Scientist: The target is a pyridoxamine 5'-phosphate oxidase family protein from Nocardioides.

Target sequence: MAARERALVELATDACWGLLQGSRVGLLAWTAPDGPTVRPVNLAVAGRTITFRTAAGSAMTQQVDDSLVALQVGATDGVERTGWSVLVRGTASVSFSSEEASPAEPWLRGARPVTVTVHAREVTGRVLVDDEGQIPHG

Starting binder: SLSPLQRRVARVVLFHSVILQGFDKRHVSAGLARGFRRSPADIERVYREVAADALRRYGIRAPD

The two are predicted to dock like this:
Amino acid sequence: MAARERALVELATDACWGLLQGSRVGLLAWTAPDGPTVRPVNLAVAGRTITFRTAAGSAMTQQVDDSLVALQVGATDGVERTGWSVLVRGTASVSFSSEEASPAEPWLRGARPVTVTVHAREVTGRVLVDDEGQIPHG
Amino acid sequence: SLSPLQRRVARVVLFHSVILQGFDKRHVSAGLARGFRRSPADIERVYREVAADALRRYGIRAPD
């Protein structure tokens, strides 16, 4: 008879931040010289401050500083066709940590981790539900 | 108590984030409670239902 219904439900901002705060990995997107680029990053989210670390000499470090970025966290189920997604739109800034004064550190400068902060300007989220609440009939 | 739609949303979010992906339950649950304007206890009840379903249907043990 009728096909199983799906509903795409907007998440409130607090729910989006709860998901961001509970997550460990996200996808950072930005415009590189050769086009749109997406890379996984290990997130640290404290309150509403989003950070991750990457190598000082990486292309990401050079390309995202003071630039527009998007960060996506999500999970989907291709079988049940349910899932959720949170999108952060904003800018990124790169900062260097001053952890060591050792002379050996200069020769490792390119591999040295730096902290990237994502300054959220807009946070949106969506959940795809079915009419039975996601868990398969079974 | 949660509306039927809020319950469906909470079930999807808690299953796919906390149970399957190991997200921190406390942050996710607090965000849902605040977003729905409901108590944390309401979200915890949904979580326990989803955890029981995950174990029964898939043999997955949910975090406490």

All structures and binding outcomes here are computed predictions, not measurements.

What does H16Q, in the binder's first helix, do?

Colleague: Predicted binding is stronger, making this mutant the current lead. Glutamine keeps histidine's hydrogen bond to target Thr82 and trades packing against Asp77 for Ala75 and Trp84, although binder Phe23 loses touch with target Val73. A flexible polar side chain may fit here better than the ring.

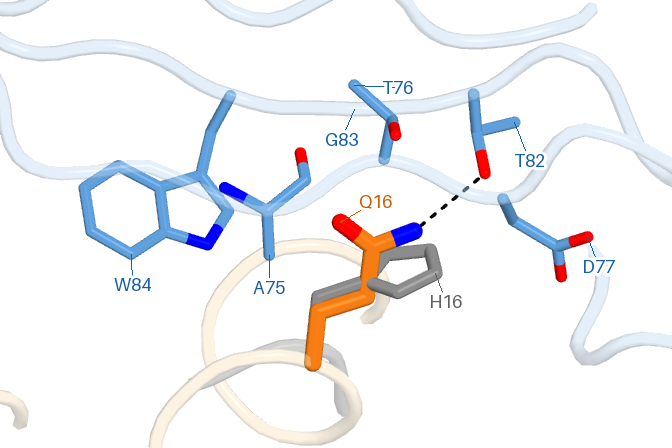
H16Q, with the old side chain in gray, the new in orange, and target residues including Ala75, Asp77, Thr82 and Trp84 in blue. Only one of the repeated predictions is pictured each time, with dashes for its possible hydrogen bonds; the description keeps to bonds found in a majority of the models.

Scientist: And H27R, in the second helix?

Colleague: It ranks lower, so His27 stays. Histidine rests against target Gln21 and Gly22. Arginine adds a hydrogen bond to the Gln21 backbone but gives up Gly22, apparently a poor exchange.

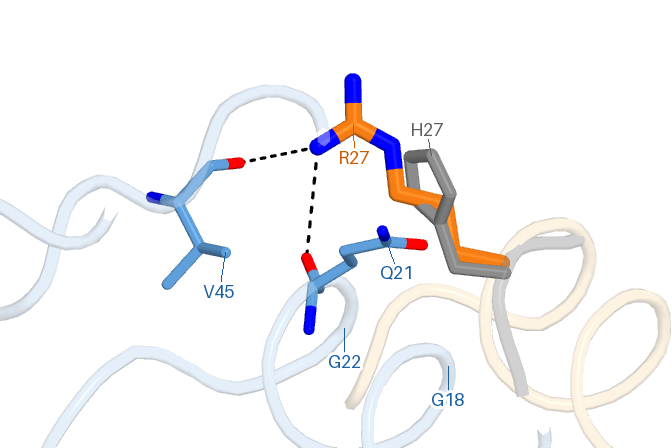
H27R beside target Gly18, Gln21 and Gly22.

Scientist: What about F15M/Q16I/R57W, across the first and third helices?

Colleague: Predicted binding is much weaker. Binder positions 15 and 57 have no steady contact before or after. Ile16 lies against target residues including Asp77 and Trp84 but loses the hydrogen bond to Thr82, while binder Ser17 and Phe23 leave target Trp84 and Leu19, respectively. Those losses may matter, but no single mutation can be blamed.

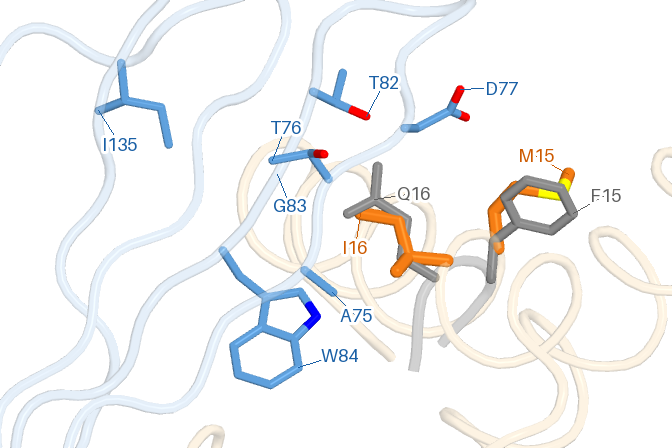
Q16I and F15M with target Asp77, Thr82, Trp84 and Ile135.

Scientist: How does V13R/Q16M/R57Q, in the same helices, fare?

Colleague: It ranks far lower, and the binder cannot be placed reliably. In the current lead, Val13 sits against target Leu19 and Val127, a greasy patch that probably disfavors a charge. Methionine also lacks the amide that binder Gln16 offers target Thr82, so the cause remains open.

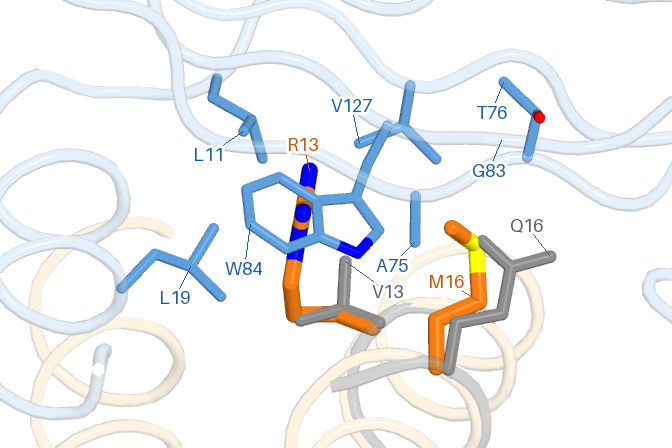
Q16M and V13R laid onto the earlier design's pose, near target Leu19, Trp84 and Val127.

Scientist: What happens with V12L, in the first helix?

Colleague: Predicted binding is about the same, and Val12 stays. Leucine touches the same target residues: Thr82, Gly83, Val127 and Val129. The site seems to accept the extra carbon without rewarding it.

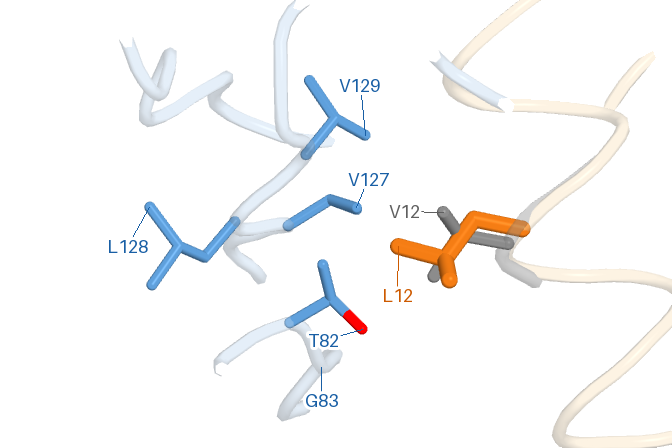
V12L against target Thr82, Gly83, Val127 and Val129.

Scientist: And L5A/A10V/Q21H, all along that helix?

Colleague: This mutant ranks higher and becomes the current lead. Ala5 loses leucine's contact with target Val9, position 10 still has no steady partner, and His21 newly grazes target Arg24 and Ala75. Binder Gln16 swaps packing against target Trp84 for a backbone hydrogen bond, and binder Phe23 regains target Val73. A subtle reseating might explain the gain, but no mutation can be credited alone.

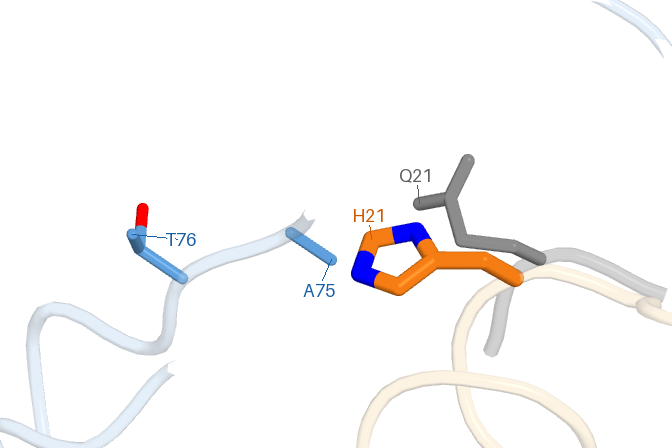
Q21H near target Ala75 and Thr76.

Scientist: Back at binder position 16, what does Q16R do?

Colleague: It is predicted to be helpful and joins the current lead. Arginine preserves the hydrogen bond to target Thr82 and the backbone hydrogen bond to Trp84. It adds packing against target Asp77 and salt bridges to Asp77 and Glu80. Its length and positive charge probably suit this acidic patch.

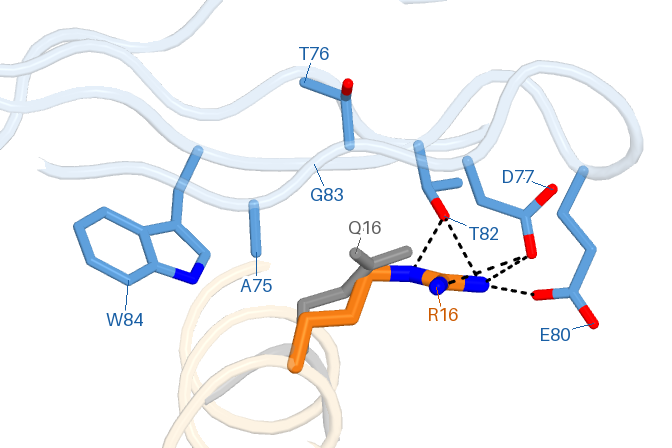
Q16R with target Asp77, Glu80, Thr82 and Trp84.

Scientist: What about G31S, in the second helix?

Colleague: Predicted binding is far weaker, with no dependable bound arrangement. Binder Gly31 makes a backbone-to-backbone hydrogen bond with target Ala15. The chains probably approach so closely that even serine's small side chain has no room.

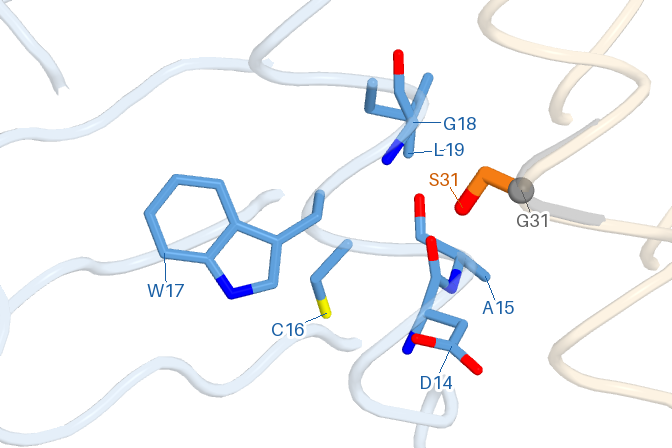
G31S laid onto the earlier design's pose, beside target Asp14, Ala15 and Gly18.

Scientist: And R16V/G22S/L32F, spanning the first two helices and their connecting loop?

Colleague: It ranks much lower. Val16 touches target Ala75, Thr76 and Trp84 but forfeits arginine's salt bridges and hydrogen bonds. Binder Ser22 loses glycine's backbone hydrogen bond to target Arg24. Phe32 settles against target Leu11 and Ala15, where leucine only brushed Ala15, and binder Arg57 pairs with target Glu80. The polar losses plausibly outweigh these gains, though the mutations cannot be separated.

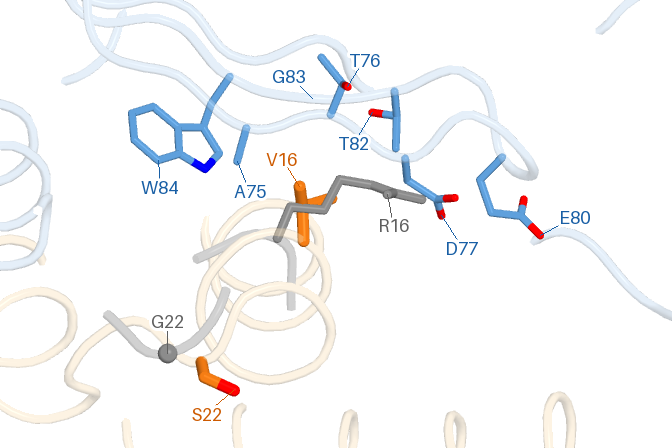
R16V and G22S with target Ala75, Asp77, Glu80 and Trp84.

Scientist: What does L32R do by itself?

Colleague: It is predicted to be very harmful, leaving the binder's placement uncertain. Leucine's faint contact with target Ala15 doesn't explain so large an effect. Perhaps this second-helix position needs a hydrophobic residue to support the binder's own fold.

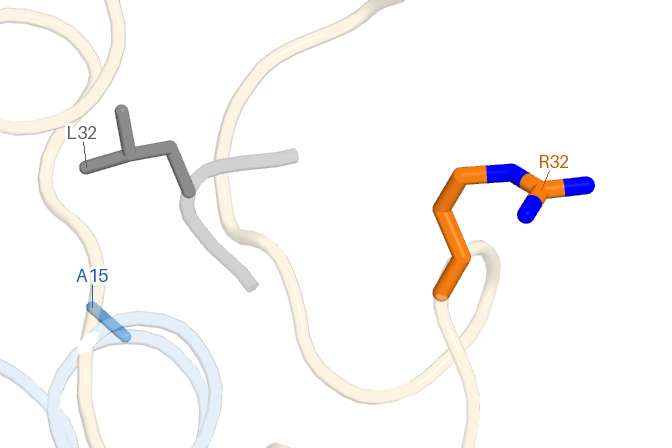
L32R laid onto the earlier design's pose, next to target Ala15.

Scientist: How about R7K/R8E/F23D, in the first helix and the following loop?

Colleague: The mutant ranks far lower, and no reliable complex emerges. In the current lead, Arg7 has no steady target contact, and Arg8 skims target Val129, Asp130 and Asp131. Binder Phe23 nestles among target Leu19, Gly22, Ser23, Val73 and Trp84. Aspartate would put a charge in that largely hydrophobic pocket, while Glu8 might repel the target's aspartates. Either could contribute.

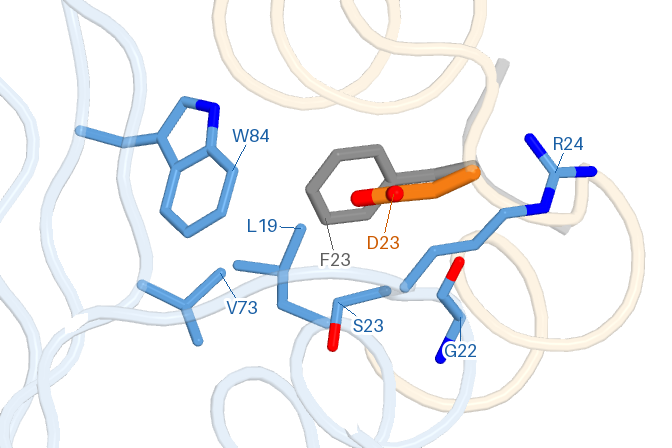
F23D laid onto the earlier design's pose, among target Leu19, Val73 and Trp84.

Scientist: And V12I, in the first helix?

Colleague: It is predicted to be harmless but is not adopted. Isoleucine keeps valine's contacts with target Gly83, Val127 and Val129 and drops Thr82, while binder Val13 loses target Val127. As with leucine, a slightly larger aliphatic residue seems tolerated.

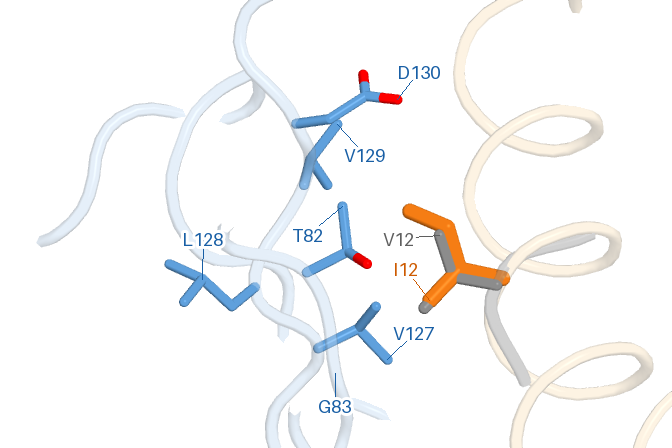
V12I beside target Thr82, Gly83, Val127 and Val129.

Scientist: What comes of R7I/R16K/R34Q, in the first two helices?

Colleague: It ranks about level, so the current lead stands. Lys16 keeps the salt bridge to target Asp77, loses that to Glu80, and hydrogen-bonds to the backbones of Val79 and Thr82. Binder position 7 still lacks a steady contact, and Gln34 touches target Asp14 as arginine did. Lysine may substitute for arginine, though new contacts, such as binder His21 bonding to target Asp77, could be compensating.

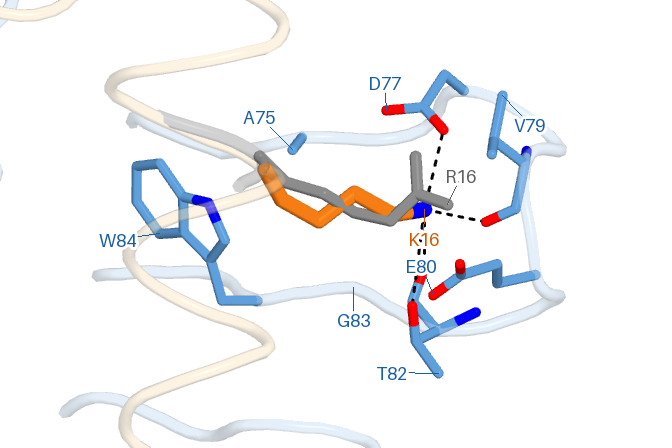
R16K with target Asp77, Val79, Glu80 and Thr82.

Scientist: And R57H, in the third helix?

Colleague: Predicted binding is essentially unchanged, and Arg57 stays. Arginine only brushes target Pro136 and His137, and histidine just reaches Gly138, so there is probably little to gain or lose.

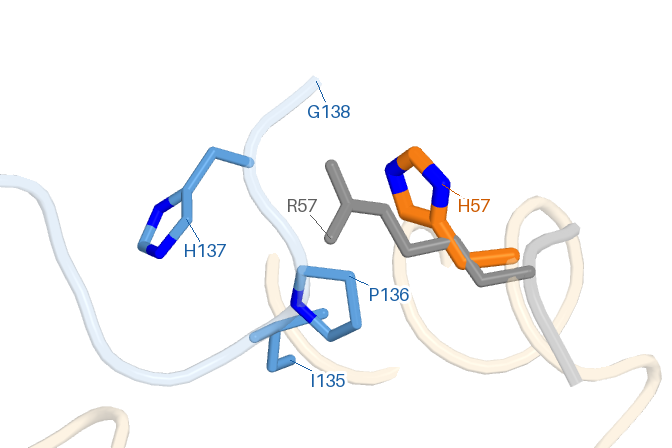
R57H near target Pro136, His137 and Gly138.

Scientist: What does the loop mutation F23Q do?

Colleague: Predicted binding is much weaker, and the binder has no trustworthy position on the target. Glutamine presumably cannot replace the ring's packing against target Leu19, Val73 and Trp84. This mutation isolates binder Phe23 and shows that losing it is costly in the predictions even without adding a charge.

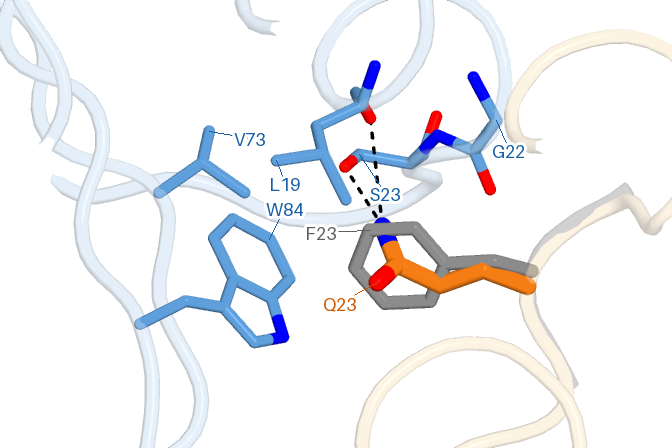
F23Q laid onto the earlier design's pose, among target Leu19, Val73 and Trp84.

Scientist: How does S17A, in the first helix, compare?

Colleague: It ranks lower. Both residues touch target Trp84, but with alanine, binder Arg16 loses its backbone hydrogen bond to that tryptophan. Binder Val12 and Phe23 also slip from target Thr82 and Leu19, respectively. The hydroxyl may help seat the helix, though its own contacts don't show how.

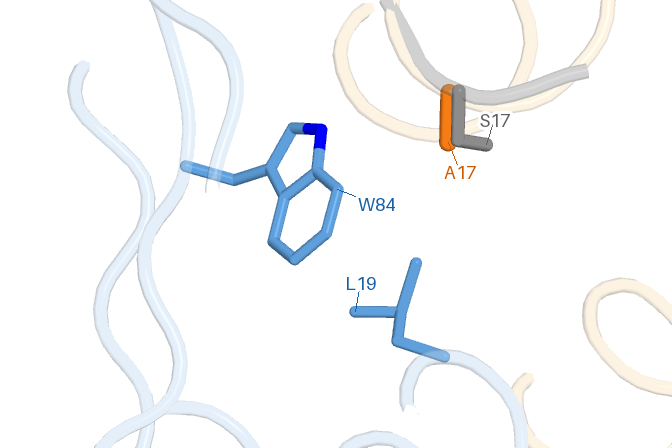
S17A beside target Leu19 and Trp84.

Scientist: And next door, R16F?

Colleague: It is predicted to be harmful. The ring lies against target Asp77, Thr82, Gly83 and Pro136, and the backbone bond to Trp84 survives. However, the salt bridges and the Thr82 hydrogen bond disappear, suggesting that added packing cannot replace polar pairing here.

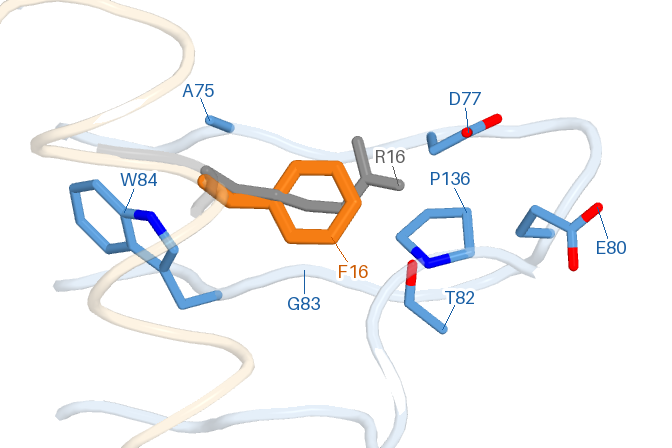
R16F with target Asp77, Glu80, Thr82 and Pro136.

Scientist: What about R16H/G35Y/Y58N, one mutation in each helix?

Colleague: It ranks far lower, without a credible bound structure. Histidine, being mostly neutral, is unlikely to maintain arginine's salt bridges. Binder Gly35 lightly touches target Ala12, Asp14 and Ala15, where tyrosine might be too bulky, and Asn58 may be too short to keep Tyr58's hydrogen bond to target Glu80. Their separate shares are unknown.

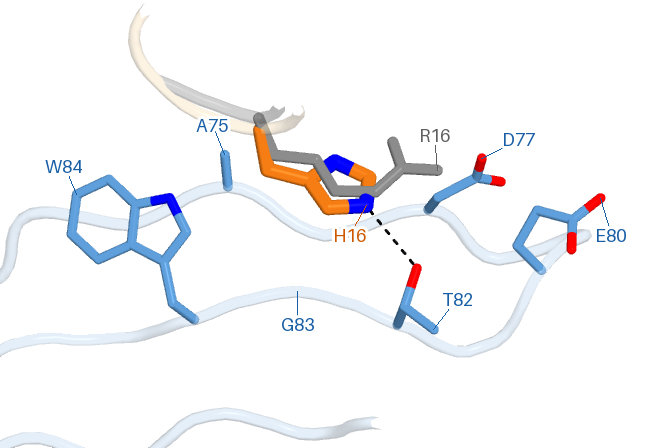
R16H laid onto the earlier design's pose, near target Asp77, Glu80 and Thr82.

Scientist: Which design is best overall?

Colleague: The current lead, carrying L5A/A10V/H16R/Q21H relative to the start. Its predicted binding is far stronger than the starting binder's, and its interface is modelled with confidence.

Final sequence: SLSPAQRRVVRVVLFRSVILHGFDKRHVSAGLARGFRRSPADIERVYREVAADALRRYGIRAPD

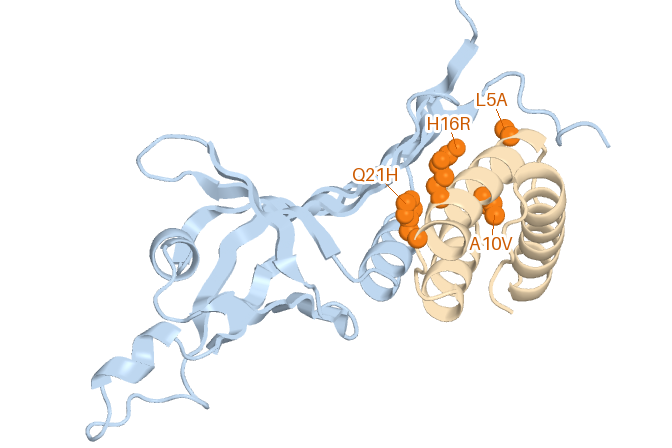
The final complex, with the target in pale blue, the binder in pale orange, and side chains that differ from the start as orange spheres.

Scientist: So what does this target want from a binder?

Colleague: The predictions favor a hydrophobic center with a positive charge beside it. Binder Phe23 supplies an aromatic ring for target Leu19, Val73 and Trp84. Binder Val9, Val12 and Val13 cover the area around target Val127, with leucine or isoleucine also tolerated at 12. Binder position 16 does best with arginine facing target Asp77 and Glu80, or possibly lysine, and serine is preferred to alanine at 17.

They also favor keeping binder His27, Gly31 and Leu32, in a pose where binder Gly22, Asp24 and Gly31 make backbone hydrogen bonds. They argue against serine at 31, arginine at 27 or 32, a polar replacement for Phe23, and a hydrophobic residue at 16.